# A helical minibinder against a bacterial DUF3277 family protein

The target was a bacterial DUF3277 family protein with the sequence: MGQVKTYNAKEVTIACGSHLVTGLADDSFVSMESGGDGITYKYGCDGEIARAVSPNNTLLIKVTLLQTSDSNSFFQKQHNIDMSPGGDGTFPIMVKDMRGGLLAQADQAWVTKPATRVRGKESNNNEWEIQTGEATMEE

The starting minibinder had the sequence: SPSLLEKHKAYNIELLEEIIRDTEKLIKEMEENGDDEADTEDQKRGYENFRKFVKELKALRKELEKNQ

Computed backbone of the complex, before any changes:
């Protein structure tokens, strides 16, 4: 059973690798959903790693960007790398609130799919979905 | 990103410093838990990824400071 936390976009700062996310849409929210009862799937050559059920160990993060944000290019590039044979488009992610508190962090995160167009107040925006591996989320 | 490098606001540097500090705190906690010498690939990978992360953030900070 997962928990969903939402933050006004102006209340958070997001770092993805060496990229600071900019251009979050003013009328949007950053949402972070923990995996709850999700199954973490791992496989090793000698069988020492098996499928495990690991509550709250992964996050699904959604952000909505203005079309003009340079972060759209970053997320699209990382997704393209991840879709390439042998590519590794993963990046570490850290989410902080506007007062400097750490909200979430993971050593691996990736863009799951190309952006979804979302209607904004005066323009269309891009919604990006970022899945993490093992992560922590502060309460 | 070239547009990120062209934005030289003191506010962005201050945020970057906070992210660096929190990342270094995390790395130190991982070292105290033994993750830097862990036998599992997940713990070792996580430790190495956060060390790479902080190095990249510090390089970005240095670039932003040169362009002020």
């Amino acid at each position: 059973m997962g928990q969903v936390k939402t933050y006004n976009a102006k209340e958070v700062t997001i770092a993805c690798g060496s990229h600071l996310v900019t251009g979050l849409a003013d009328d949007s929210f950053v949402s972070m959903e923990s995996g709850g009862d999700g199954i973490t799937y791992k496989y090793g050559c000698d069988g020492e790693i098996a499928r495990a059920v690991s509550p709250n160990n992964t996050l699904l993060i959604k952000v909505t960007l203005l079309q003009t944000s340079d972060s759209n290019s970053f997320f699209q590039k990382q997704h393209n790398i991840d879709m390439s044979p042998g590519g590794d488009g993963t990046f570490p992610i850290m989410v902080k609130d506007m007062r400097g508190g750490l909200l979430a962090q993971a050593d691996q995160a990736w863009v799951t799919k190309p952006a979804t167009r979302v209607r904004g107040k005066e323009s269309n925006n891009n919604e990006w979905e970022i899945q993490t591996g093992e992560a922590t989320m502060e309460e | 990103s070239p547009s990120l490098l062209e934005k030289h606001k003191a506010y962005n540097i201050e945020l970057l410093e906070e992210i660096i500090r929190d990342t270094e705190k995390l790395i130190k906690e991982m070292e105290e838990n033994g993750d830097d010498e862990a036998d599992t690939e997940d713990q070792k990978r996580g430790y190495e990824n956060f060390r790479k992360f902080v190095k990249e953030l510090k390089a970005l900070r240095k670039e932003l400071e040169k362009n002020q």

Every structure and every effect on binding described here came from computation, and none was measured in the laboratory.

## Positions along the two binder helices

The first candidate, Leu4Gly/Leu15His/Phe50Met/Leu57Phe, was predicted to bind worse than the starting design. Two changes lay in the binder's first helix and two in its second. Neither sequence could be placed reliably on the target, so no contacts explained the difference, and the start remained the incumbent, the best design so far.

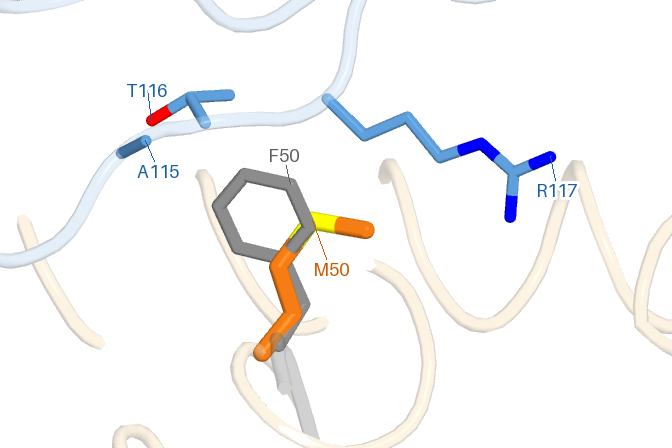
Phe50Met near target Ala115, Thr116 and Arg117, with the old binder superposed on the new pose, the old side chain gray, the new one orange and target residues blue. Only one of the repeated predictions is pictured each time, with dashes for its possible hydrogen bonds; the text goes by what most predictions agree on, which may be fewer bonds.

With Ser3Leu/Leu15Asp/Arg45Met/Phe50Leu, computed binding also went down. These changes again spanned both helices and left the binder without a settled position. None could be blamed individually, and all were discarded.

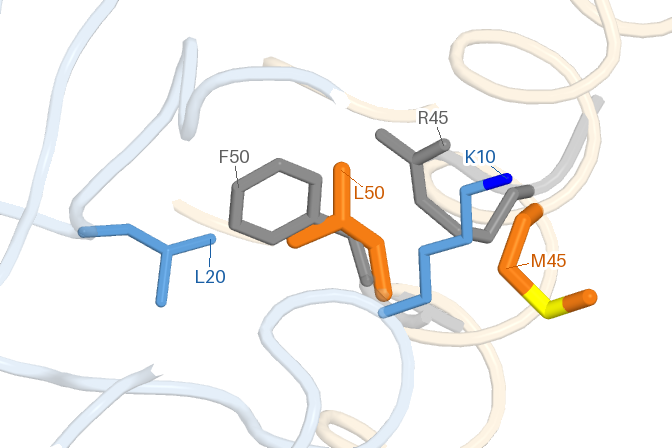
Arg45Met and Phe50Leu with target Lys10 and Leu20, the old binder superposed on the new pose.

Ile19His alone lowered predicted affinity. It exchanged a branched hydrocarbon in the first helix for a polar ring, but the binding mode was uncertain both before and after, leaving no structural explanation. Ile19 stayed.

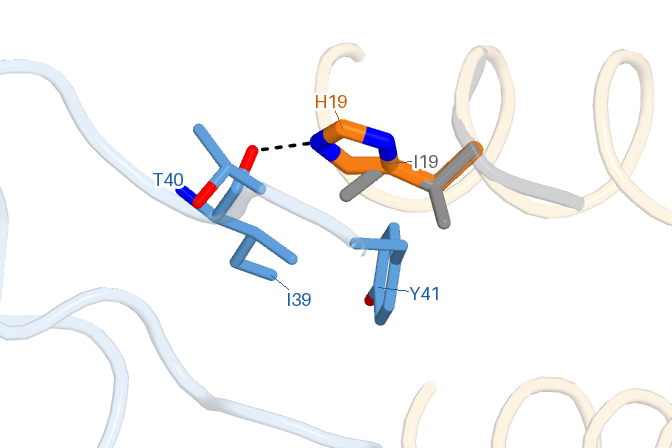
Ile19His with target Ile39, Thr40 and Tyr41, the old binder superposed on the new pose.

Leu15Ala was predicted to bind better and became the incumbent. The binder now took up a defined position, with its new alanine in the first helix resting against Thr13 on a target strand. A methyl group probably let the helix approach the strand where leucine had been too bulky. The histidine and aspartate tried here earlier, among other changes, were also larger than alanine.

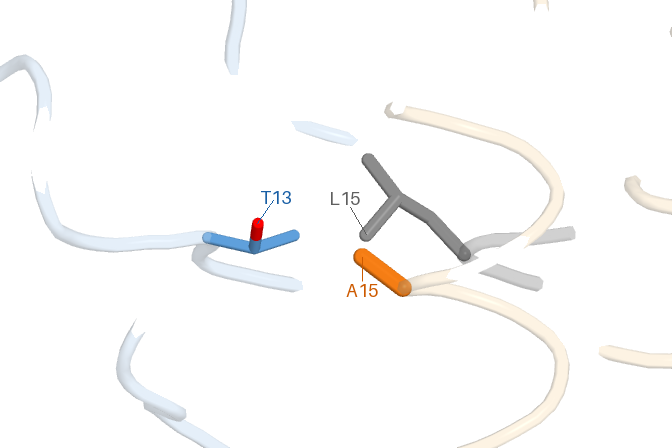
Leu15Ala beside target Thr13.

Computed binding went up again with His8Glu, which was carried forward. Neither side chain at this early position in the first helix made a lasting contact with the target, although binder Leu26 newly met target Gln105. The benefit was presumably indirect, perhaps through charge or helix stability.

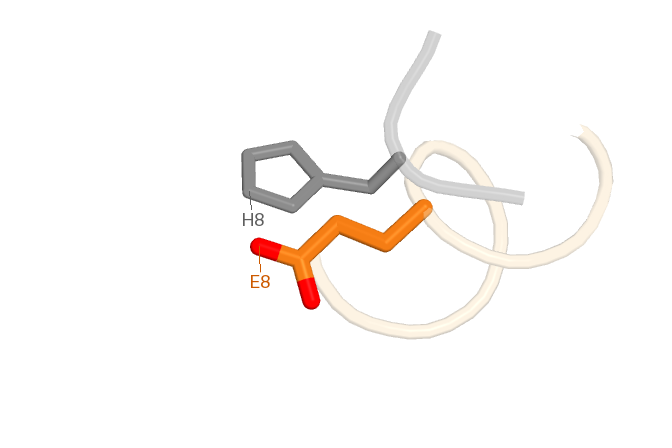
His8Glu, with no target residue close enough to be drawn.

## The surface around target Ala15 and Met94

The modelled interface deteriorated sharply with Leu5Phe/Arg45Glu/Phe53Trp/Leu57Ile. In the incumbent's second helix, Phe53 had covered target Ala15, Gly17, Pro92, Ile93 and Met94, while Arg45 had hydrogen-bonded to target Gln108. Binder Leu57 had only grazed the target, and Leu5 had no regular partner. The candidate lost its defined position and was dropped. The larger ring and the charge reversal were both plausible causes, but could not be separated.

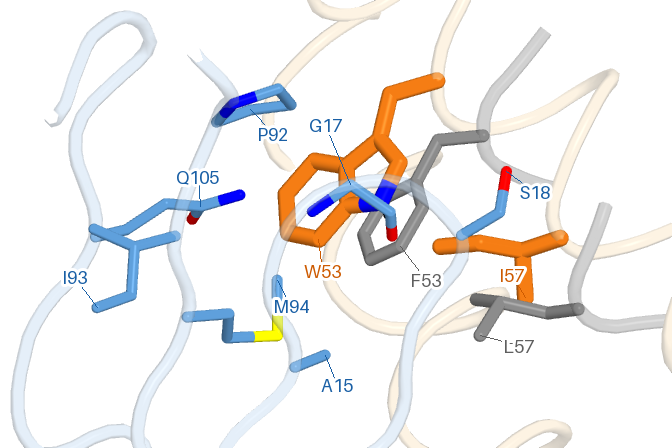
Phe53Trp and Leu57Ile with target Ala15, Gly17, Ser18, Pro92, Ile93, Met94 and Gln105.

Ile19Val/Phe53Asn was predicted to bind far more weakly. Binder Ile19 had lain against target Ala15, Met94 and Lys96, sharing a largely nonpolar patch with binder Phe53. With both side chains shortened and one made polar, no dependable complex emerged. Poorer coverage of that patch was the likely reason, and the incumbent stood.

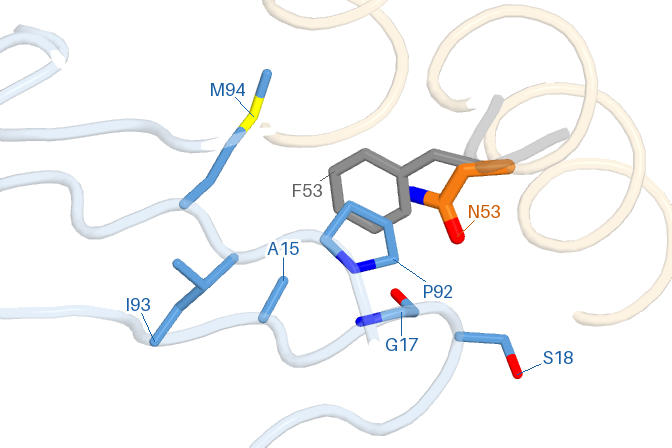
Phe53Asn with target Ala15, Gly17, Ser18, Pro92, Ile93 and Met94.

Predicted affinity was also much lower for Ile19Arg/Thr23Ile, which was not kept. Binder Thr23, a helical turn beyond Ile19, had just brushed target Met94, and after the changes the binder's placement became uncertain. A long, positively charged arginine may have been hard to accommodate beside target Met94 and Lys96, although the paired change left that unproven.

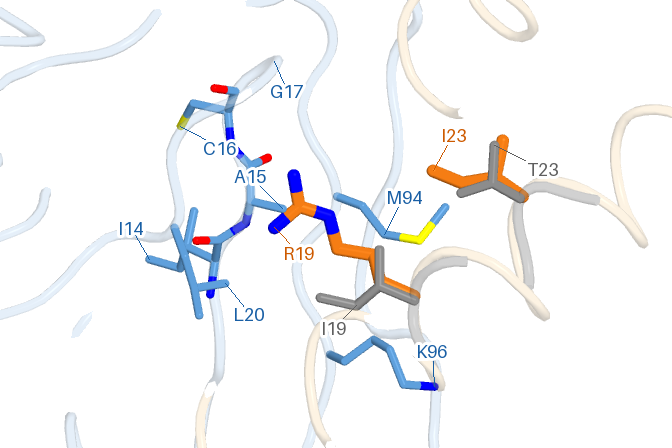
Ile19Arg/Thr23Ile superposed on the earlier pose, near target Ile14, Ala15, Leu20, Met94 and Lys96.

Ile19His/Glu56Gln was predicted to bind much more tightly, and both changes entered the incumbent. Binder His19 kept the isoleucine's contacts with target Ala15, Met94 and Lys96, reached Thr13 and Ile14 as well, and formed a hydrogen bond to Thr13. In the second helix, Gln56 touched target Gly17 and Ser18, where glutamate had touched only Ser18. Elsewhere, binder Glu18 came against target Lys96, and binder Leu60 against the target's own His19.

Histidine seemed to suit this spot because its flat ring could pack while a ring nitrogen engaged the threonine. The gain nevertheless belonged to the pair of changes. Ile19His had been unfavorable in the starting design, which suggested that its value depended on the surrounding sequence, possibly on the nearby binder Ala15.

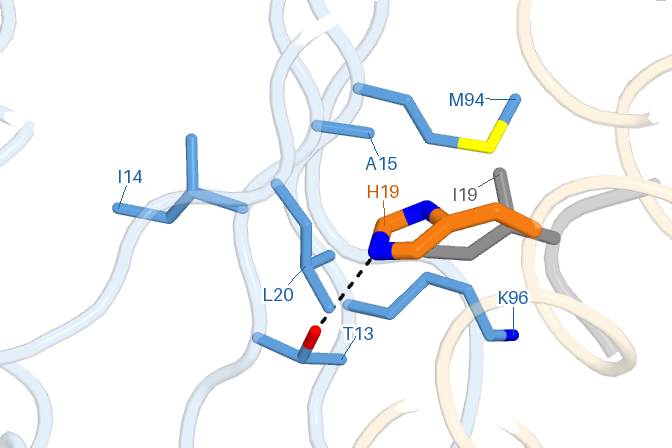
Ile19His among target Thr13, Ile14, Ala15, Leu20, Met94 and Lys96.

Phe53Asp sent computed binding steeply down and was rejected. The phenyl ring had spanned target Ala15, Gly17 and Pro92 through Met94, and without it the binder found no consistent position. A short carboxylate would cover little of this surface and would be costly to strip of water.

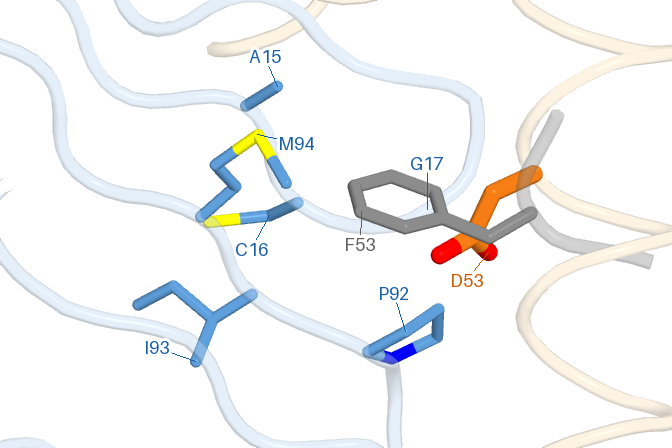
Phe53Asp superposed on the earlier pose, with target Ala15, Cys16, Gly17, Pro92, Ile93 and Met94.

## Polar side chains in and around the interface

Lys62Ala left predicted affinity essentially unchanged. Neither lysine nor alanine at this position, late in the second helix, engaged the target steadily, and the incumbent kept its lysine.

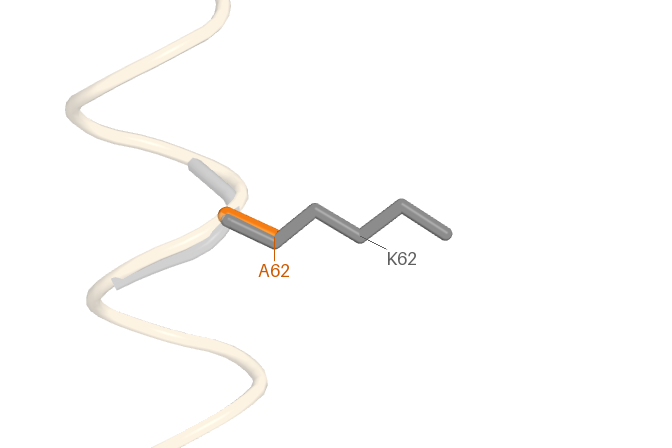
Lys62Ala, with no target residue near enough to be shown.

The Arg45Gly candidate was predicted to bind far worse and was set aside. Binder Arg45 had formed a salt bridge with target Asp107 and a hydrogen bond with Gln108, whereas the glycine variant could not be docked with confidence. Glycine removed those polar groups and may also have loosened the second helix by making its backbone more flexible.

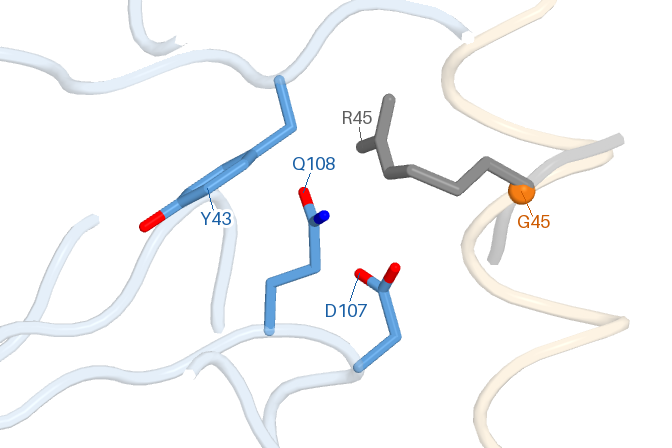
Arg45Gly superposed on the earlier pose, with target Tyr43, Asp107 and Gln108.

With Lys7Ala/His19Leu, the modelled interface deteriorated greatly, so the incumbent was retained. Binder position 7 had no persistent partner in either form. Leu19 still touched target Met94 and Lys96, but lost the hydrogen bond to Thr13 and the packing along Thr13, Ile14 and Ala15. Binder Asp22 also stopped packing against target Met94 and Lys96. These losses pointed to position 19 as the likelier cause, suggesting that nonpolar bulk could not replace histidine's shape and hydrogen bond.

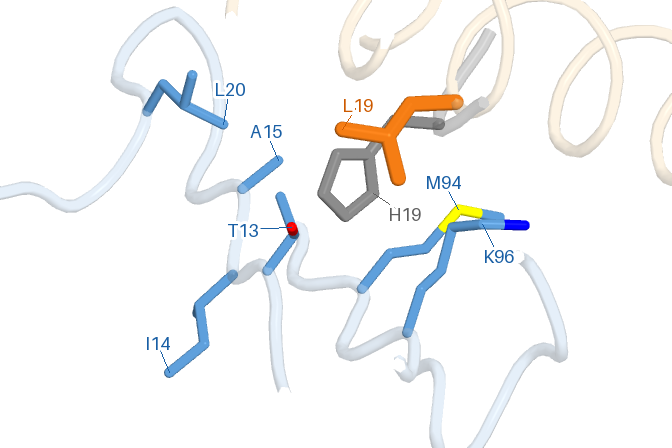
His19Leu among target Thr13, Ile14, Ala15, Leu20, Met94 and Lys96.

Asn49Gln/Leu60Glu had a far lower predicted affinity and was likewise dropped. In the second helix, Asn49 had made hydrogen bonds to target Asp107, including its backbone, and Leu60 had leaned on target His19. The candidate had no well-defined binding mode. An extra methylene may have put the amide out of register, or the new charge may have spoiled the leucine's contact site.

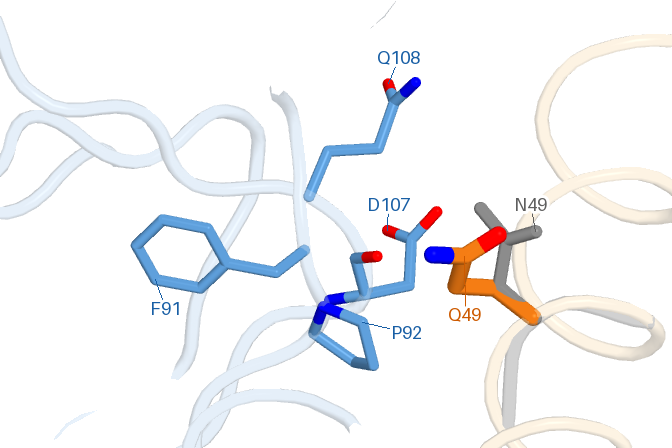
Asn49Gln superposed on the earlier pose, with target Phe91, Pro92, Asp107 and Gln108.

## The rim and the central patch

The modelled interface improved with Lys9Arg/Asn12Gln/Gly46Ala/Asn67Gln, which became the incumbent. Binder positions 9 and 67 had no stable target contacts before or after, and Gln12 lay against target Leu20 as asparagine had. Ala46 packed against target Asp107, which glycine had scarcely reached. Its methyl group may have filled a gap and steadied the second helix, but no candidate tested that change alone.

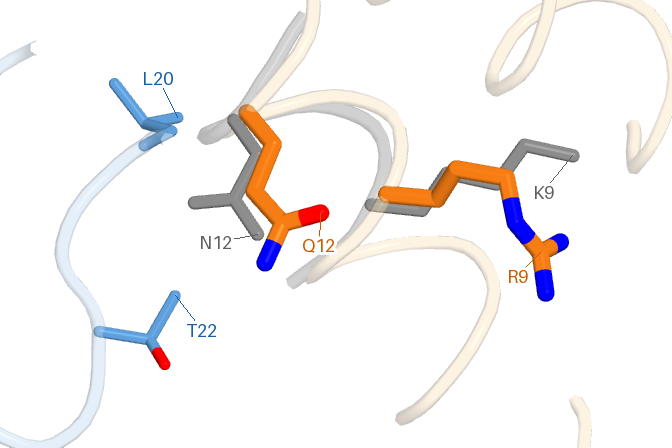
Asn12Gln and Lys9Arg with target Leu20 and Thr22.

Repeated on this new incumbent, Lys62Ala again made no appreciable difference to computed binding. The position still lacked a regular target partner with either side chain, and the change was not adopted.

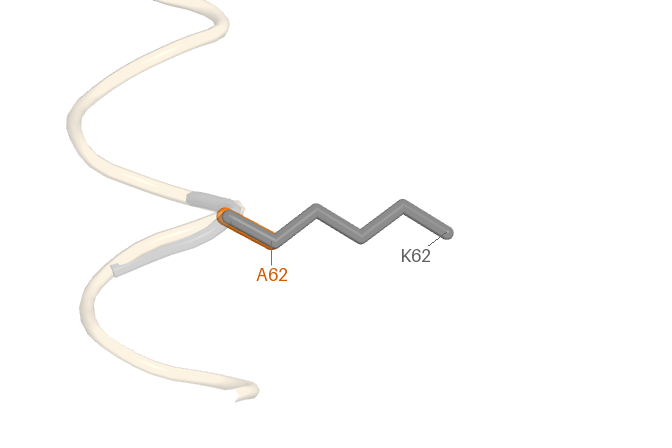
Lys62Ala, with no target residue within drawing range.

Phe53Trp, now made alone, was predicted to bind much more weakly, and phenylalanine stayed. The indole touched the same target residues as the phenyl ring and even added a hydrogen bond to the backbone of target Gly17. However, packing was lost between binder His19 and target Thr13, binder Gln56 and target Gly17, and binder Leu60 and target His19. The larger ring apparently fitted locally at the expense of contacts on both helices.

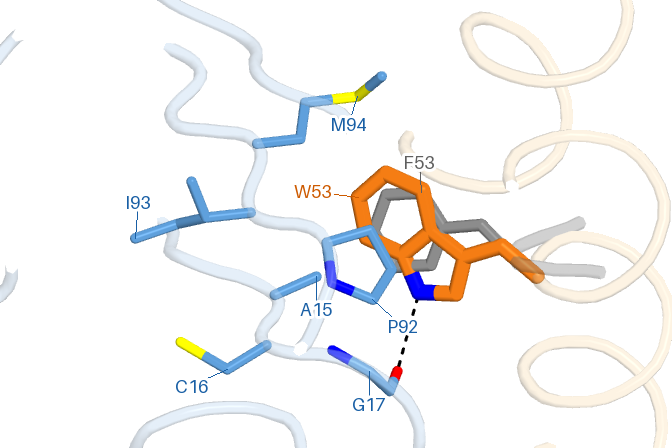
Phe53Trp with target Ala15, Cys16, Gly17, Pro92, Ile93 and Met94.

Predicted affinity stayed about level with Glu18Trp, which was not carried forward. Glutamate in the first helix had touched target Lys96, while tryptophan also reached Met98 and Gly100. The wider contact brought no net gain, perhaps because it came at the cost of a negative charge near the lysine.

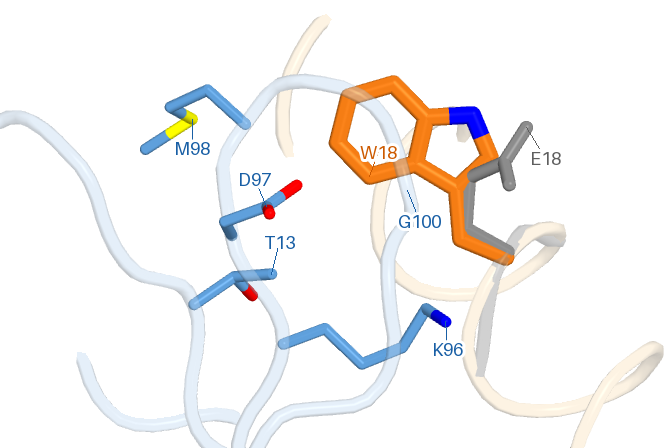
Glu18Trp with target Thr13, Lys96, Asp97, Met98 and Gly100.

## The interface as a whole

The best design carried His8Glu/Lys9Arg/Asn12Gln/Leu15Ala/Ile19His/Gly46Ala/Glu56Gln/Asn67Gln. It had a confidently modelled interface and was predicted to bind far better than the start.

Its sequence was: SPSLLEKERAYQIEALEEHIRDTEKLIKEMEENGDDEADTEDQKRAYENFRKFVKQLKALRKELEKQQ

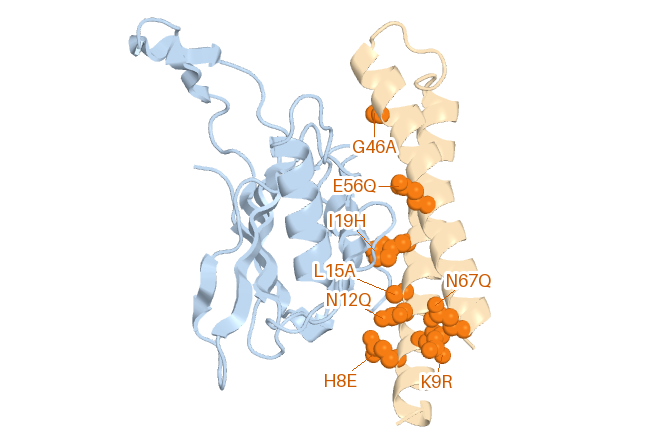
The whole final complex, with the target pale blue, the binder pale orange and side chains that differ from the start shown as orange spheres.

The predictions favored two helices fitted closely over the target's strands, with binder Phe53 and His19 sharing the surface around target Ala15 and Met94. Position 53 called for a nonpolar ring of moderate size, since both aspartate and tryptophan fared much worse than phenylalanine. Beside target Thr13, the preferred arrangement was a small alanine at binder position 15 and a hydrogen-bonding histidine at 19, the latter favored only in a later sequence that also had Gln56.

Around target Asp107, the favored binder had Asn49 for hydrogen bonds and Ala46 and Phe50 for packing. Arginine was strongly preferred to glycine at position 45, although it was not among the final model's steady contacts. Binder Asp22 formed a salt bridge with target Lys96, while Tyr11 met target Met98, Gln12 and Leu16 met target Leu20, Leu26 met target Gln105, and Gln56 and Leu60 lined the target loop from Gly17 to His19. The separate contributions of these supporting contacts were not isolated.

The predictions argued against bulk at binder position 15, charge or extra size at 53, and glycine at 45. Less directly, because the changes came in pairs, they disfavored arginine or leucine at 19 and a longer amide at 49 combined with a charge at 60. They favored side chains that preserved the fit of both helices over those that merely added local contacts.